Nanobody substitutions against a Clostridium argentinense helix-turn-helix protein

Target, a helix-turn-helix family protein from Clostridium argentinense: MSQDFTYGEYIKRERKKRNWSLKLLAAKLDVSLTYLADVENNRRYAFPEEKLLLLAEIFGITSNIKEYNLYLDLAAETRNTVPLDVEKFMLKNRELILFIRKLANKQFISEEYVSEILKNIKF

Starting binder, a 117-residue nanobody (VHH): DVQLVESGGGVVQPGGSLRLSCVASGYTNSKSSMGWYRQAPGKEREKVAHIDDKGDIDYADSAKGRFTISRDESKNTVYLQMNSLRPEDTAAYYCRAGDKEDEYLYWGQGTLVTVSS

The site centered on the target's N42–Y45 loop and its E77–N80 stretch. In the binder's CDR3, E103 and L105 paired backbone to backbone with target Y45 and R43, Y104 lay against target R44, and R96 hydrogen-bonded to the backbone of target T78. Elsewhere, binder Y37 hydrogen-bonded to target E77, binder K47 and H50 to target N80, and binder W107 to the backbone of target N42. Binder E44 rested on target D4 and F5.

All structures and outcomes here were computed, and none was measured. Each variant was built on the baseline, meaning the best design at that point, and all substitutions were in the binder.

1. Taken together, D58Y/K100Q/L105V was predicted to disfavor binding strongly. D58 and K100 had only grazed target N80 and Y45, respectively, whereas L105 had packed along target R43, R44 and Y45. The variant could not be placed reliably. A shorter, β-branched valine may have covered that loop poorly, but its effect was not isolated.

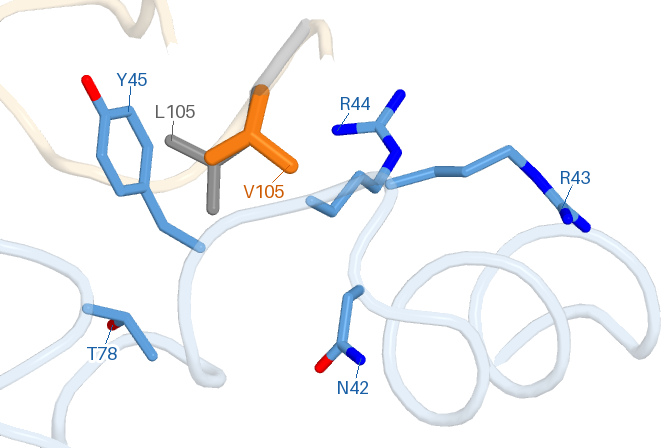
L105V laid onto the baseline pose near target N42–Y45 and T78, with the old side chain gray, the new one orange and target residues blue. Here and below, any dashes link polar atoms that lie close in one sampled model; the discussion ignores those that don't recur across predictions.

2. The D99E/K100R/E103S variant was predicted to bind less tightly than the baseline. D99 and K100 had been marginal contacts, while E103 had leaned on target Y45 and formed a salt bridge with target R79. Serine lacks the charge and reach for that bridge, a plausible cost, although three simultaneous changes and an uncertain pose left the cause open.

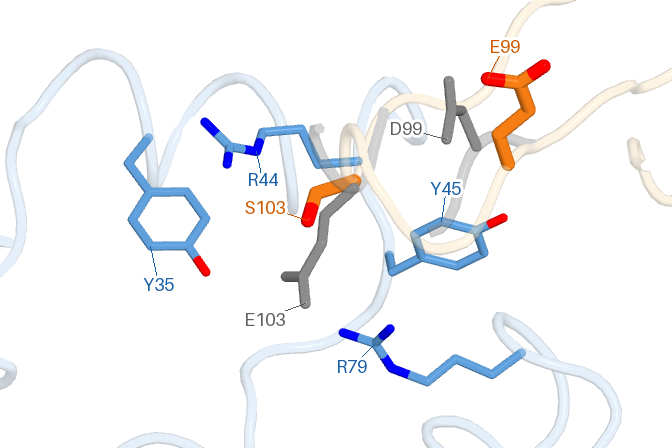
E103S and D99E with target Y35, R44, Y45 and R79.

3. For the L105S variant, predicted affinity fell far below the baseline. No dependable binding geometry emerged. Serine can make the same backbone hydrogen bond as leucine, so the loss suggested that the nonpolar side chain lying across target R43–Y45 mattered in its own right.

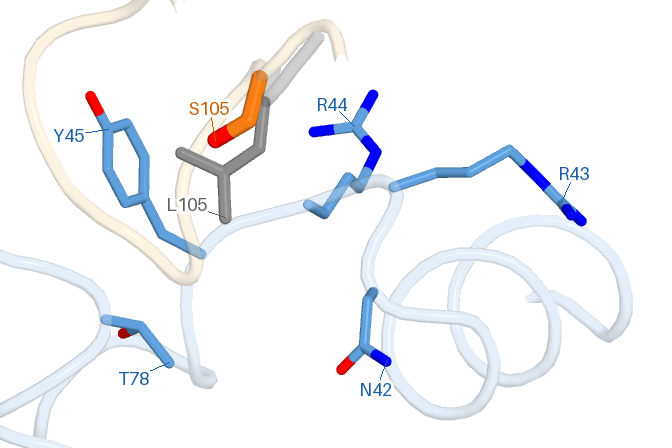
L105S laid onto the baseline pose, with target N42–Y45 and T78.

4. With R96K in place, the target was predicted to be engaged less well than by the baseline. R96 had hydrogen-bonded to the backbone of target T78; the lysine's contacts could not be established. Since the positive charge was retained, arginine's reach or its multiple hydrogen-bond donors probably contributed.

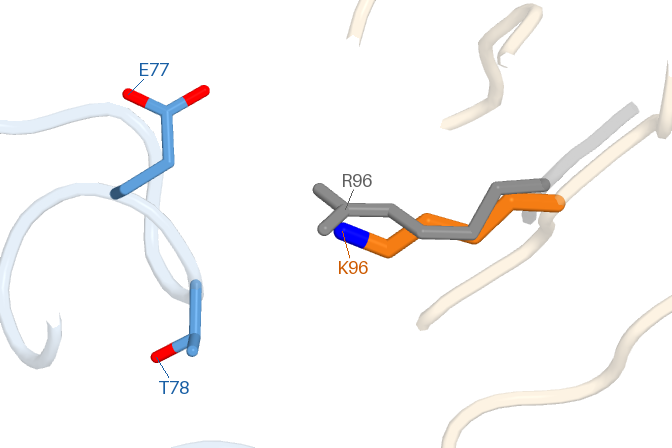
R96K with target E77 and T78.

5. Taken on its own, Y104R was predicted to favor binding strongly, and it became the baseline. The tyrosine had packed against and hydrogen-bonded to target R44. Arginine instead formed a salt bridge with target D38, which apparently outweighed sitting near the like charge of target R44. Binder R96 also exchanged its hydrogen bond to target T78 for a salt bridge with target E77, so two target acids gained basic partners.

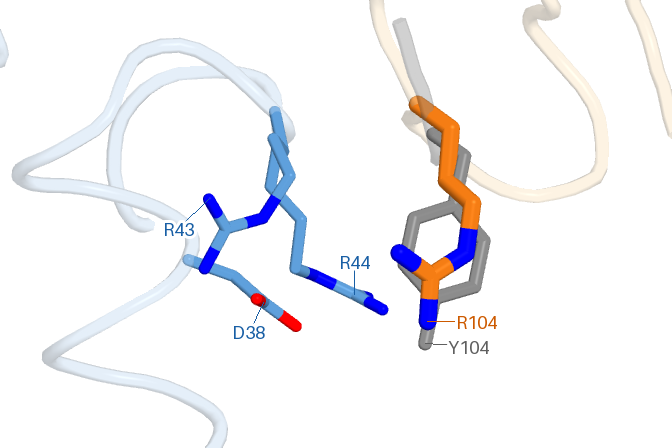
Y104R with target D38, R43 and R44.

6. The modelled complex with the L105Y variant was much weaker than the baseline. Tyrosine kept leucine's contacts with target N42–Y45 and added packing and a hydrogen bond at target T78. Binder E44 and K47 gained salt bridges to target R13 and E77, and binder D52 a hydrogen bond to target N80. However, binder Y37 lost its hold on target E77, and binder E44 its packing on target D4. The larger ring may have shifted the binder into a poorer overall fit despite the new contacts.

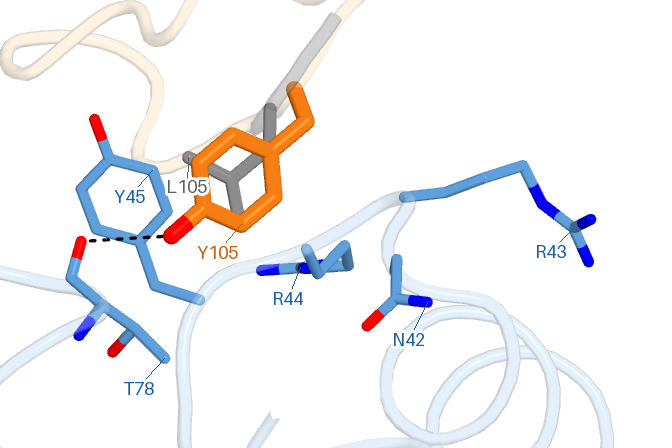
L105Y with target N42–Y45 and T78.

7. For S32L/E103Q/R104Y, computed affinity dropped sharply from the baseline. Position 32 made no lasting contact before or after. Q103 kept the contacts with target Y45 but reduced the salt bridge with target R79 to a hydrogen bond, while Y104 gave up target D38 and returned to target R44. Losing both charge pairs was the likely cause, with their shares unresolved.

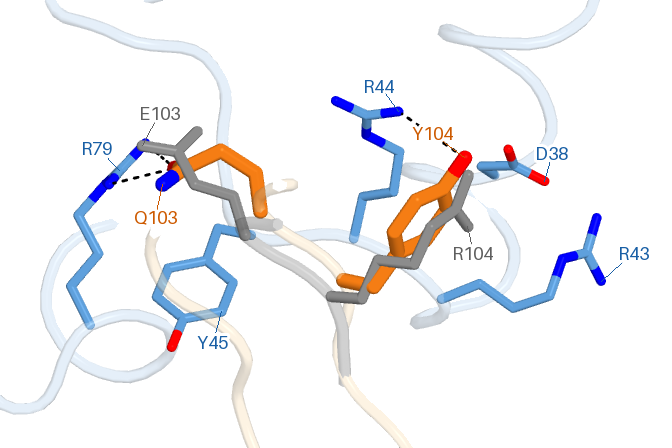
E103Q and R104Y with target D38, R43–Y45 and R79.

8. With K54D in place, predicted engagement of the target was worse than for the baseline. Neither residue at this CDR2 position touched the target consistently, so the contacts did not explain the cost of the charge reversal.

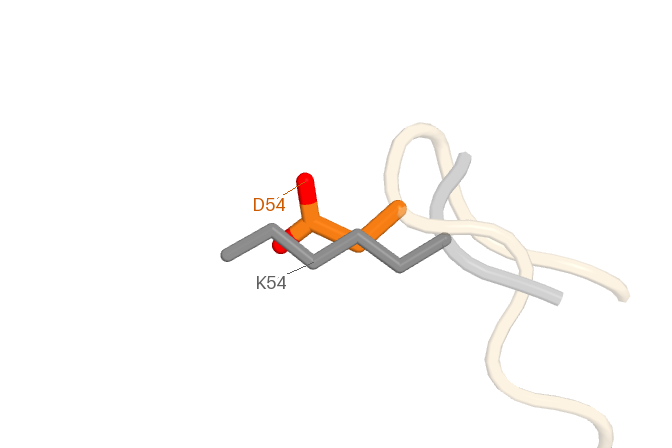
K54D, with no target residue close enough to be drawn.

9. As a set, R96G/D99S/L105F was predicted to disfavor binding heavily. Glycine removed the salt bridge to target E77, while the S99 backbone gained a hydrogen bond to target Y45. F105 kept the loop contacts and reached target T78. As with L105Y, binder D52 gained target N80, while binder Y37 and E44 lost contacts with target E77 and D4. The recurrence suggested that a ring at 105 disturbed the framework's fit, although losing R96 could also explain the outcome.

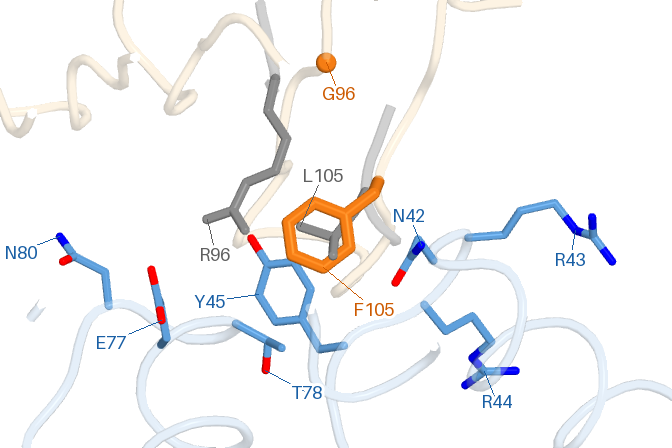
L105F and R96G with target N42–Y45, E77, T78 and N80.

10. The D102T variant was predicted to bind about as tightly as the baseline and was not carried forward. Both side chains at this CDR3 position only brushed target R44, so the aspartate's charge seemed to contribute little.

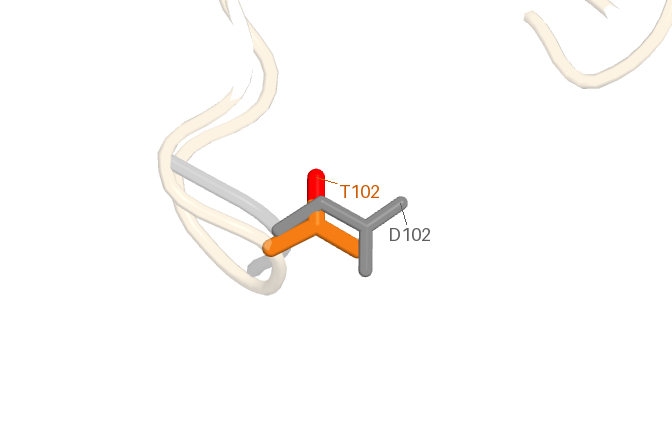
D102T, with no target residue near enough to show.

11. For D99E/E103D/L105Y, predicted affinity fell steeply relative to the baseline. The variant had no trustworthy pose. D99 had only skimmed target Y45, but shortening E103 may have strained its bridge to target R79. L105Y had already been costly alone, so neither acidic substitution could be judged separately.

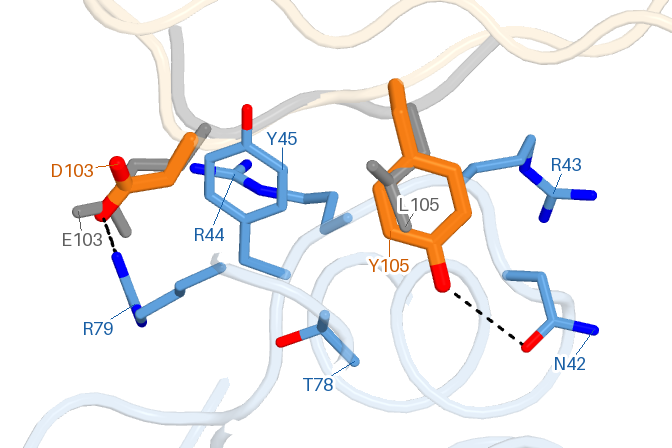
L105Y and E103D with target N42–Y45, T78 and R79.

12. With S32L/D58T/D102T in place, the target was predicted to be engaged better, and all three joined Y104R in the baseline. L32 in CDR1 made no stable contact, T58 in CDR2 newly grazed target N80, and position 102 still brushed target R44. These faint contacts did not explain the gain. D102T had been neutral alone, which pointed toward the other two substitutions or the combination.

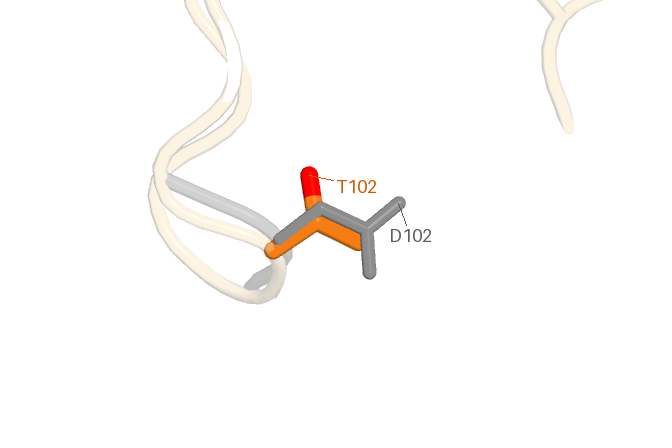
D102T in this variant, with no target residue within drawing range.

13. On its own, E101R was predicted to be roughly binding-neutral and was not kept. Neither side chain held a contact with the target, which probably explained why this CDR3 position tolerated a reversed charge.

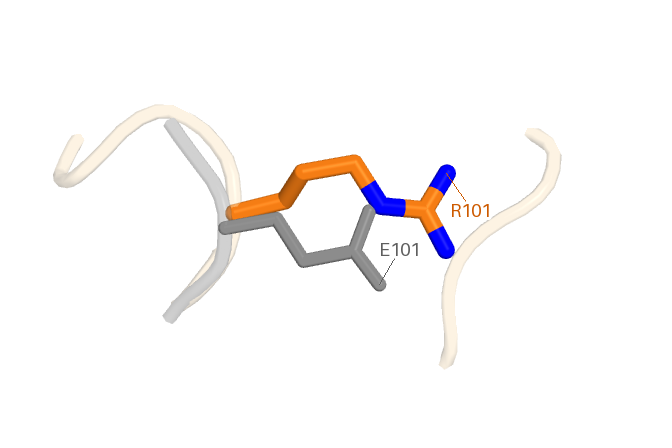
E101R, with no target residue close enough to appear.

14. The R96E variant was predicted to bind far less tightly than the baseline. The salt bridge to target E77 disappeared, and binder Y37 lost its hydrogen bond and packing with the same residue. Placing an acid opposite an acid likely caused repulsion that unsettled the neighboring contact too.

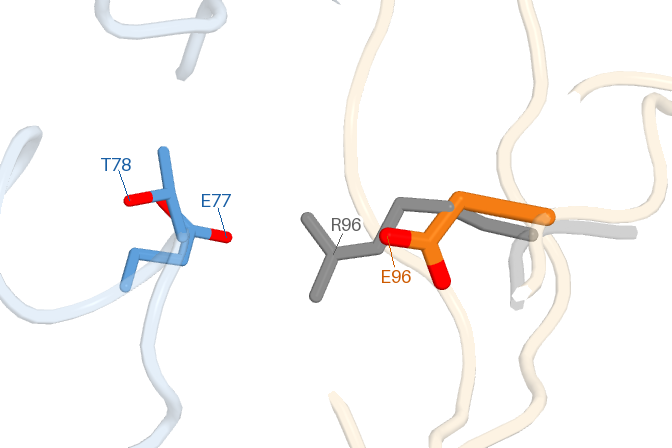
R96E with target E77 and T78.

15. For S33E/G98H/K100Y, computed affinity ended up far below the baseline. S33 and G98 had lightly touched target Y45, and the K100 backbone had hydrogen-bonded to it. Larger side chains may have crowded that tyrosine, but without a reliable pose this remained a guess.

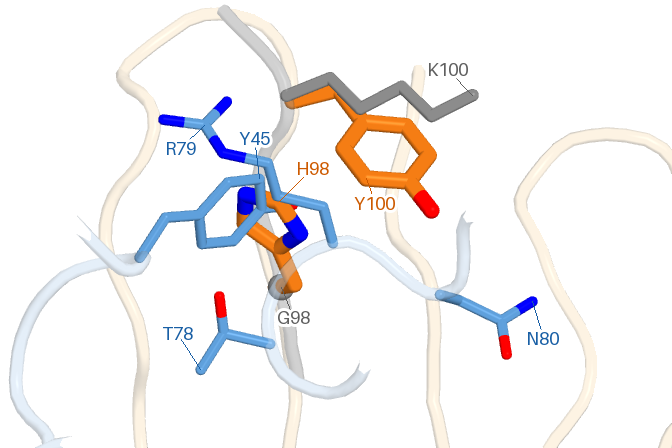
G98H and K100Y laid onto the baseline pose, with target Y45 and T78–N80.

16. With S33D/T102S/L105G in place, predicted engagement was much worse than for the baseline. The binder's placement was uncertain. S33 and T102 had been peripheral, whereas glycine at 105 removed the whole side chain covering target N42–Y45. That was the likeliest cause given L105S, though it was not isolated here.

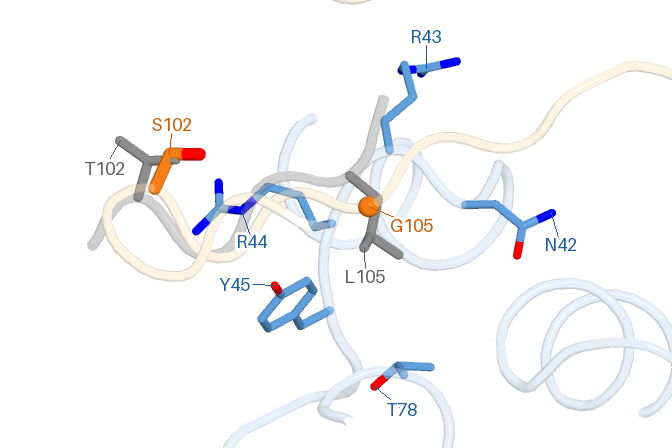
L105G and T102S with target N42–Y45 and T78.

The best design was variant 12, which carried S32L/D58T/D102T/Y104R. It was predicted to bind far better than the start, with moderate confidence in the modelled interface.

Final binder: DVQLVESGGGVVQPGGSLRLSCVASGYTNSKLSMGWYRQAPGKEREKVAHIDDKGDITYADSAKGRFTISRDESKNTVYLQMNSLRPEDTAAYYCRAGDKETERLYWGQGTLVTVSS

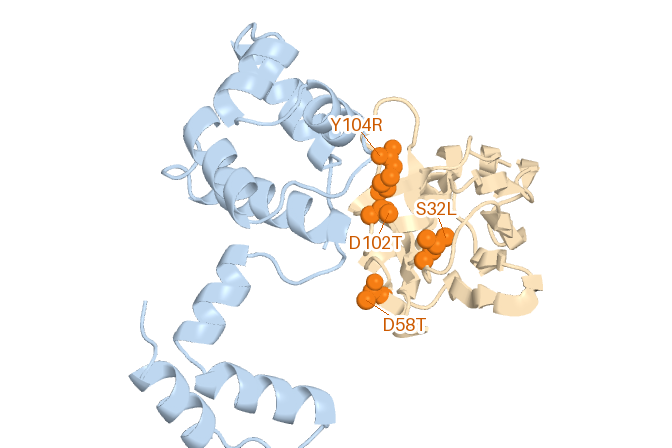
The final complex, with the target pale blue, the binder pale orange and the S32L/D58T/D102T/Y104R side chains as orange spheres.

Against this target, the predictions favored a CDR3 that paired its backbone with the target's N42–Y45 loop and matched the surrounding charges: arginine at 104 for target D38, arginine at 96 for target E77, and glutamate at 103 for target R79, although 103 was never changed alone. At 105 they favored leucine, a medium-sized nonpolar side chain. Supporting contacts came from binder Y37 and K47 at target E77, binder K47 and H50 at target N80, binder W107 at target N42, and binder E44 and D61 at the target's N-terminal segment.

Binder positions 101 and 102 tolerated the single substitutions tried, while L32 and T58 were favored only as part of a set. The predictions argued against smaller or aromatic residues at 105, lysine or an acid at 96, aspartate at 54 and, more tentatively, added bulk around target Y45. They also disfavored variants that gained new contacts while separating binder Y37 from target E77.